The target is a toxin from Agrobacterium.

Target sequence: MRAYRLTPKAQIDLELIWDYTEKSWGVSQAEVYVQSIRKTLEGLADGSVISQSAEHIRKKYRKSLIGSHIIFFKENNNAVEVVRILHHRMDTSRL

Starting nanobody, numbered sequentially like the target: QVQLQESGGGLVQAGGSLRLSCAASGNISDLLYMGWYRQAPGKEREFVAAILRSGRTIYADSVKGRFTISRDNAKNTVYLQMNSLKPEDTAVYYCASDDDDYWGQGTQVTVSS

This is the structural model for those sequences.
Amino acid sequence: MRAYRLTPKAQIDLELIWDYTEKSWGVSQAEVYVQSIRKTLEGLADGSVISQSAEHIRKKYRKSLIGSHIIFFKENNNAVEVVRILHHRMDTSRL
Amino acid sequence: QVQLQESGGGLVQAGGSLRLSCAASGNISDLLYMGWYRQAPGKEREFVAAILRSGRTIYADSVKGRFTISRDNAKNTVYLQMNSLKPEDTAVYYCASDDDDYWGQGTQVTVSS
Repeated sequence: MRAYRLTPKAQIDLELIWDYTEKSWGVSQAEVYVQSIRKTLEGLADGSVISQSAEHIRKKYRKSLIGSHIIFFKENNNAVEVVRILHHRMDTSRL
Repeated sequence: QVQLQESGGGLVQAGGSLRLSCAASGNISDLLYMGWYRQAPGKEREFVAAILRSGRTIYADSVKGRFTISRDNAKNTVYLQMNSLKPEDTAVYYCASDDDDYWGQGTQVTVSS
């Protein structure tokens, strides 16, 4: 079974999503939303979630939408490496 | 505009300790996190540690248990306490904030064996 892992920048992204969601809508909403992101990541790793090419941004990159965010990742036969989790309105020029 | 200024680098023997400081100034009220990256000669810059506005911390696996990041909100300063230093920790250490929008000039850390 493939696993996923977060780069340190993706870990920061996820923590900031929690902080913002908690401050804006409370702990229960942050828990639900972050869990939905984690379930999407599991689905990307096991192949149950379909993703799109993001090669126009960087070679071998893929993307998947969840809620208001886009998960950017790379993959091989053994793992999904999550590079960033960005709000869908954010500038991707720095990926 | 935010300015970041590092200090505290230097030469230390393996097994020793150093404390790096990063003072932030300017329009700092909206910063989401501050952290440290490092770059050894001939290598890509790598993440070391970050502290979020919430106080949560994130560390690279290579430094967990040896390095501690902390923040003094009264001084708008972030510290990196580096213990049990190894020669492979030799690098220029950079302070950065907010998705790498702001960077300091870097401070050299050299760990002799």

All structures and effects on binding described here are computed, not measured.

## Design 1: L52F/D101E

L52F/D101E leaves predicted affinity essentially unchanged. In the binder's CDR2, F52 keeps the leucine's contacts with target E15 and L16 and also reaches I12. In CDR3, E101 loses the salt bridge that D101 made to target R94. Gain and loss may cancel, and the starting nanobody remains the baseline.

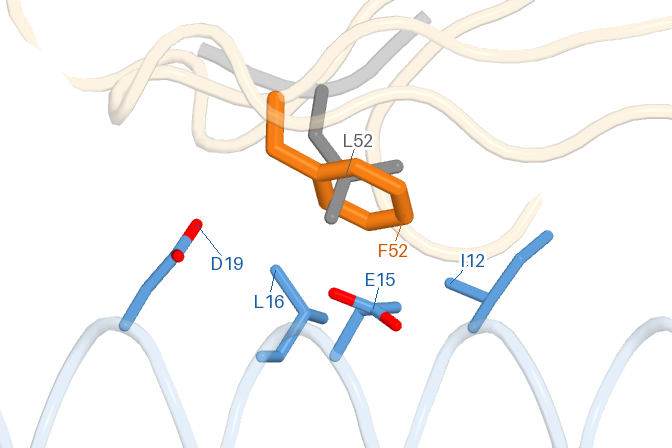
L52F beside target I12, E15, L16 and D19, with the old side chain gray, the new one orange and target residues blue. Each close-up shows one of several predicted models, with close polar atoms joined by dashes; a bond that most other predictions lack is treated as absent in the text.

## Design 2: L52K/R56S/D99W

L52K/R56S/D99W is predicted to bind far more weakly. No reliable binding mode emerges, so only the old contacts offer clues. Binder R56 formed salt bridges with target E15 and D19, and binder D99 with target K9 and R84. Neither serine nor tryptophan can supply those charges, while K52 replaces a hydrophobic contact residue with a charged one.

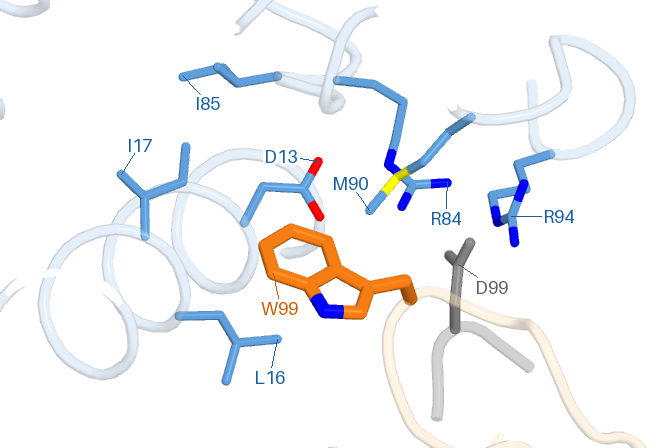
D99W near target D13, L16, R84 and R94.

## Design 3: Y33R/D100E

Y33R/D100E is predicted to destabilize the complex severely, leaving its geometry uncertain. Y33 in CDR1 rested against target I12, a hydrophobic partner probably ill suited to arginine. D100E keeps the charge that paired with target K9 but lengthens the side chain.

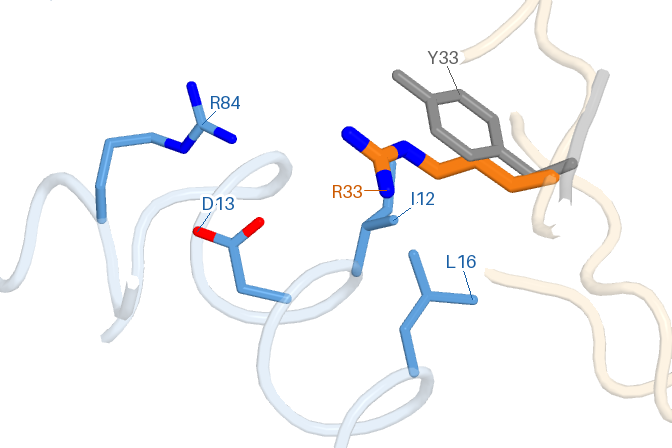
Y33R overlaid on the baseline complex, near target I12, D13, L16 and R84.

## Design 4: Y33V/R56F/D99H

With Y33V/R56F/D99H, predicted affinity decreases. Binder V33 still touches target I12, but F56 merely lies against E15, and H99 only grazes the target. The salt bridges from both positions disappear, as does the hydrogen bond from binder S54 to target D19. The new nonpolar contacts apparently cannot compensate.

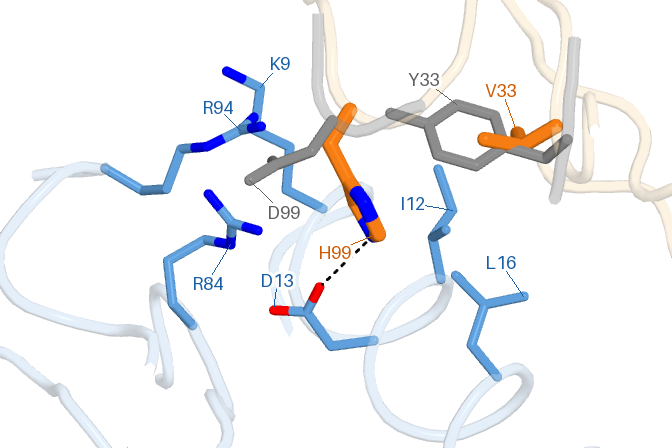
D99H and Y33V near target K9, I12, R84 and R94.

## Design 5: R56I/I58K/D99E

The modelled interaction gets much weaker with R56I/I58K/D99E, and the binder cannot be placed reliably. Isoleucine removes the positive charge facing target E15 and D19, lysine adds one where binder I58 met target Q11 and I12, and glutamate extends the acid facing K9 and R84. Any of these could contribute.

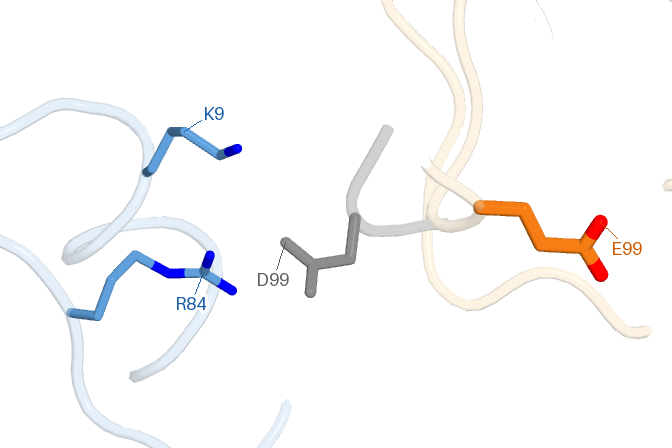
D99E overlaid on the baseline complex, near target K9 and R84.

## Design 6: L31I/L32I/D98N

L31I/L32I/D98N is predicted to bind more tightly. Binder I32 touches target L16, as the leucine did, and positions 31 and 98 make no lasting contact before or after. The contacts do not explain the gain, though β-branching in CDR1 or the loss of a charge in CDR3 might affect loop shape. This design becomes the baseline.

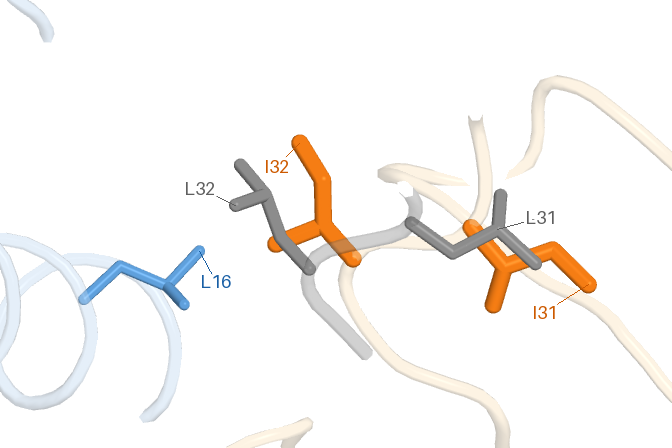
L32I and L31I, shown with target L16.

## Design 7: S54K/D99N/D101Y

Predicted affinity decreases sharply with S54K/D99N/D101Y. Binder K54 gives up the serine's hydrogen bond to target D19 and only brushes E22. N99 trades the salt bridge to target R84 for contact with I12 and a hydrogen bond to D13, while Y101 hardly reaches R94, the aspartate's former partner. The binder repositions, and its R53 replaces R56 in pairing with target D19. The lost interactions seem to outweigh the new ones.

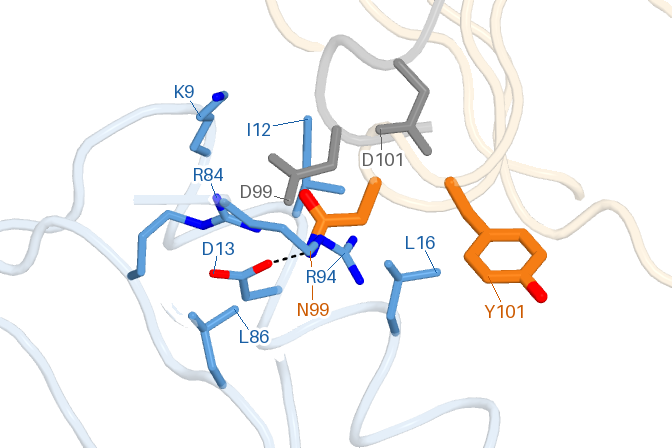
D99N and D101Y near target I12, D13, R84 and R94.

## Design 8: Y33A/D99N/D101Y

Y33A/D99N/D101Y is predicted to stabilize the complex relative to the design 6 baseline. The binder settles differently, with A33 retaining the tyrosine's contact with target I12 but not L16. Although positions 99 and 101 lose their salt bridges, N99 hydrogen-bonds to target D13 and the K9 backbone, and Y101 lies against L16 and R94. Binder I32 also gains contact with target E15 and D19.

Design 7 has the same CDR3 mutations, so their value depends on context. Alanine may make room for this fit, keeping S54 may matter, or both. Design 8 becomes the baseline.

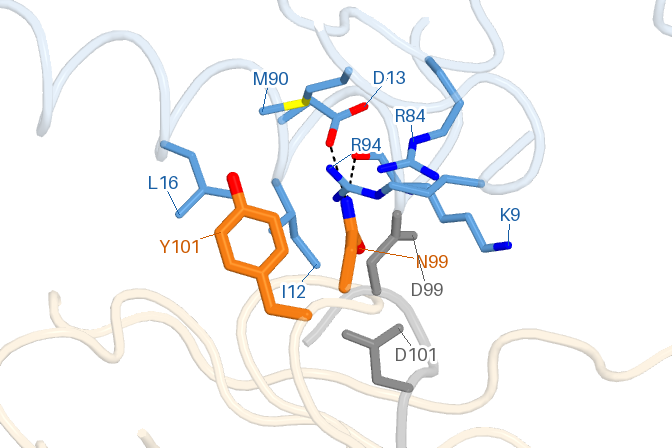
D99N and D101Y among target K9, I12, D13, L16 and R94.

## Design 9: N98Y/N99W

N98Y/N99W is predicted to destabilize the complex greatly, and no dependable arrangement is found. In the baseline, binder N98 touches target L16, while N99 fits against K9 and I12 and hydrogen-bonds to D13. Two large rings probably crowd this region and disrupt its hydrogen bonding.

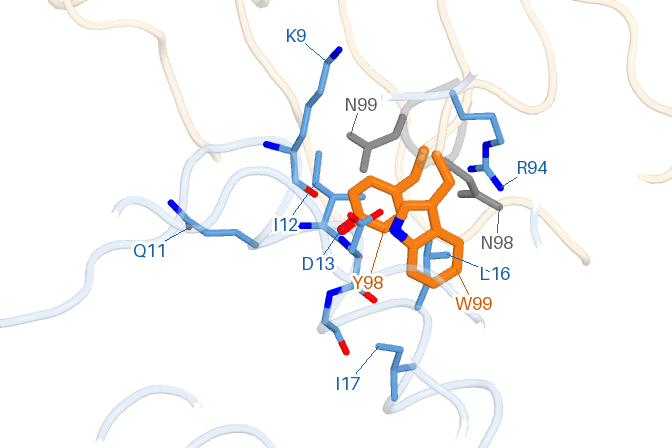
N99W and N98Y overlaid on the baseline complex, near target K9, I12, D13 and L16.

## Design 10: A33I/R56K/N98Y

A33I/R56K/N98Y is predicted to bind much more weakly, with no well-defined complex. The mutations enlarge the binder side chains facing target I12 and L16, which may cause crowding. K56 preserves charge but lacks the guanidinium group with which arginine engaged both target Q11 and E15.

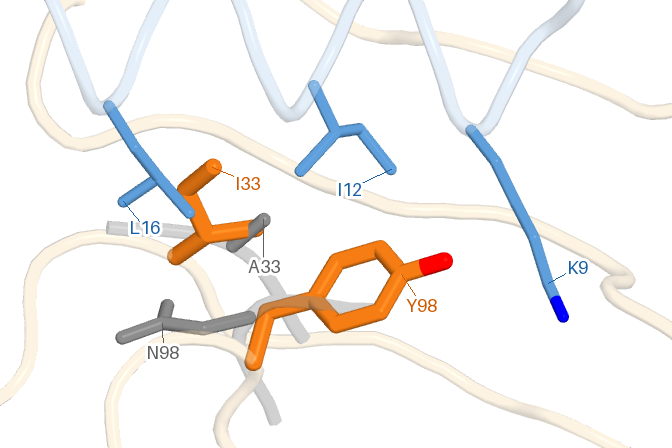
N98Y and A33I near target K9, I12 and L16.

## Design 11: L52I/I58L

The modelled interaction gets stronger with L52I/I58L. Binder I52 keeps the contact with target E15, while L58 retains P8 and Q11 and adds I12. Moving a branch point preserves size and hydrophobicity, and may improve the fit against the target helix, though neither mutation is tested alone. Both are carried into the new baseline.

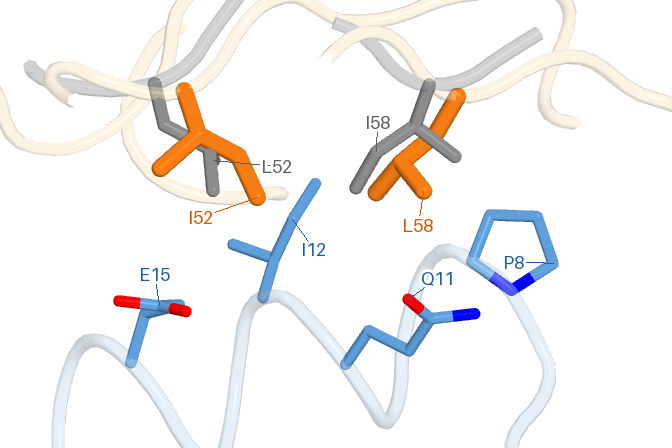
I58L and L52I beside target P8, Q11, I12 and E15.

## Design 12: R53K/R56N/N99S

With R53K/R56N/N99S, predicted affinity decreases steeply. Binder K53 fails to keep the arginine's salt bridge to target D19, and N56 loses both Q11 and E15. S99 still touches target I12 but no longer hydrogen-bonds to K9 or D13. All three replacements are polar, yet apparently lack the necessary reach or geometry.

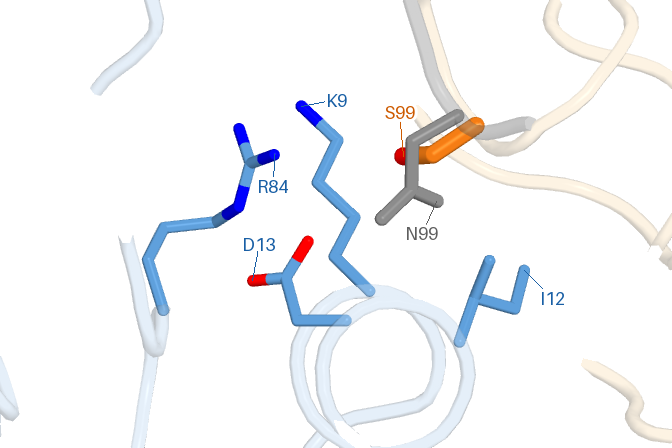
N99S near target K9, I12, D13 and R84.

## Design 13: I32N/A33K/N98F

I32N/A33K/N98F is predicted to destabilize the complex strongly, leaving the binder's placement unresolved. Binder I32 covered target E15, L16 and D19, and asparagine offers less nonpolar surface. K33 brings a long, charged chain to the site facing target I12, while F98 adds bulk beside L16. Each is a plausible mismatch.

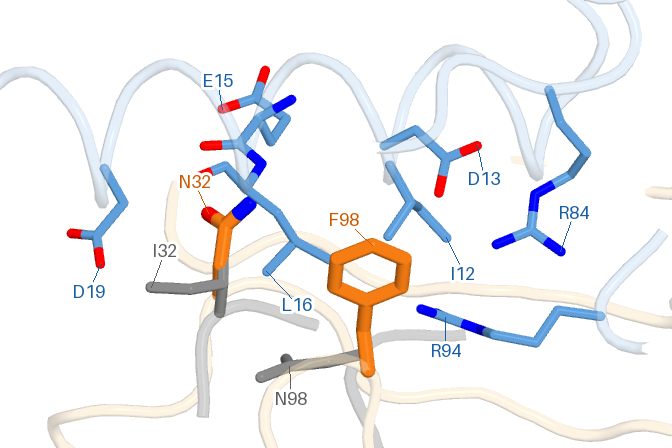
I32N and N98F overlaid on the baseline complex, near target I12, E15, L16 and D19.

## Design 14: I32N/Y101E

The modelled interaction becomes far weaker with I32N/Y101E. Binder N32 keeps target L16 and D19 but loses E15. E101 loses the tyrosine's contact with L16 and scarcely meets R94, despite their opposite charges. Replacing hydrophobic surface around target L16 is the likely cost, which a new salt bridge from binder D100 to target K9 does not offset.

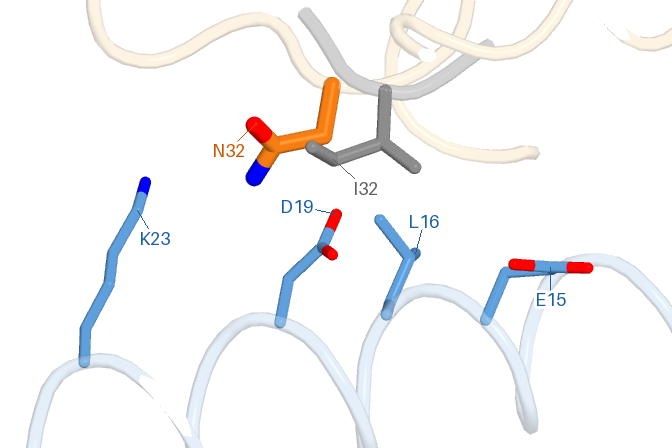
I32N beside target E15, L16, D19 and K23.

## Design 15: D30I/I32P/Y101L

D30I/I32P/Y101L is predicted to bind far more weakly. Binder position 30 stays out of contact, P32 retains only target L16, and L101 only R94. The binder moves, breaking the salt bridges from its E44 to target R58 and its R53 to target D19. Nonpolar character alone seems insufficient at 32 and 101, and proline may also distort CDR1.

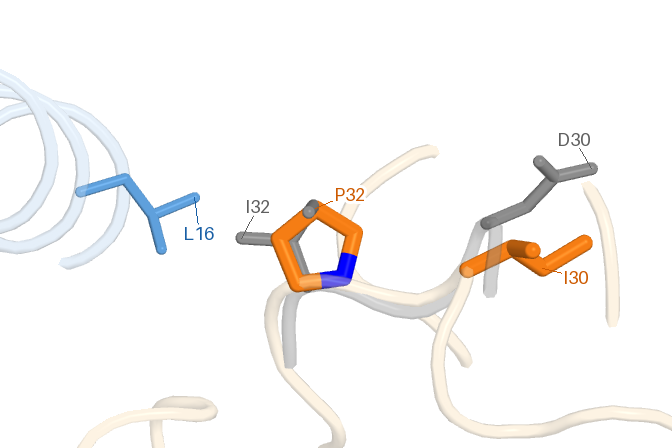
I32P and D30I with target L16, the old binder overlaid on the new complex.

## Design 16: A33E/R53N/Y59I

Predicted affinity decreases greatly with A33E/R53N/Y59I. Binder E33 places an acid against hydrophobic target I12, N53 loses the salt bridge to D19, and I59 gives up a marginal contact with P8. The binder shifts, taking its I32 away from target E15 and D19. Poor charge matching is a plausible cause, and the baseline stands.

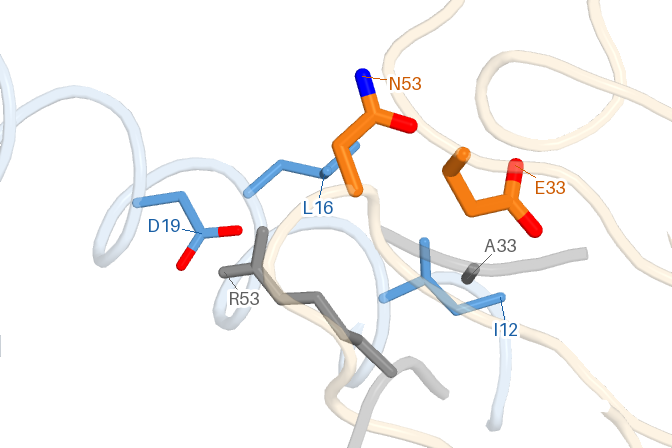
A33E and R53N near target I12, L16 and D19.

## What the target asks of a binder

The best design is design 11, which carries L31I/L32I/Y33A/L52I/I58L/D98N/D99N/D101Y and is predicted to bind far more tightly than the starting nanobody.

Final sequence: QVQLQESGGGLVQAGGSLRLSCAASGNISDIIAMGWYRQAPGKEREFVAAIIRSGRTLYADSVKGRFTISRDNAKNTVYLQMNSLKPEDTAVYYCASNNDYYWGQGTQVTVSS

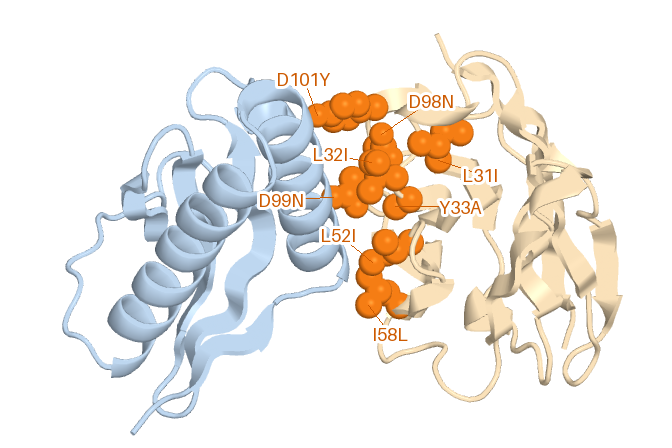
The final complex, with the target pale blue, the binder pale orange and mutated side chains as orange spheres.

The predictions favor closely fitted nonpolar groups along the target helix bearing P8, I12 and L16. Binder I32, I52 and L58 supply branched aliphatic surface, A33 provides a small contact with target I12, and Y101 spans target L16 and R94. Framework residues Y37 and F47 cover target K9, with F47 also reaching P8.

Around this core, the predictions favor polar groups of suitable length. Binder R53 pairs with target D19, despite the nearby positive K23, and R56 engages Q11 and E15. Binder N99 hydrogen-bonds to target D13 and the K9 backbone, D100 pairs with R84 and R94, and E44 pairs with target R58.

Because the mutations come in groups, warnings about single positions are inferences. In the final binding mode, the predictions argue against bulk or charge at binder position 33, aromatic rings at 98 and 99, asparagine or proline at 32, and replacing R53, R56 or Y101.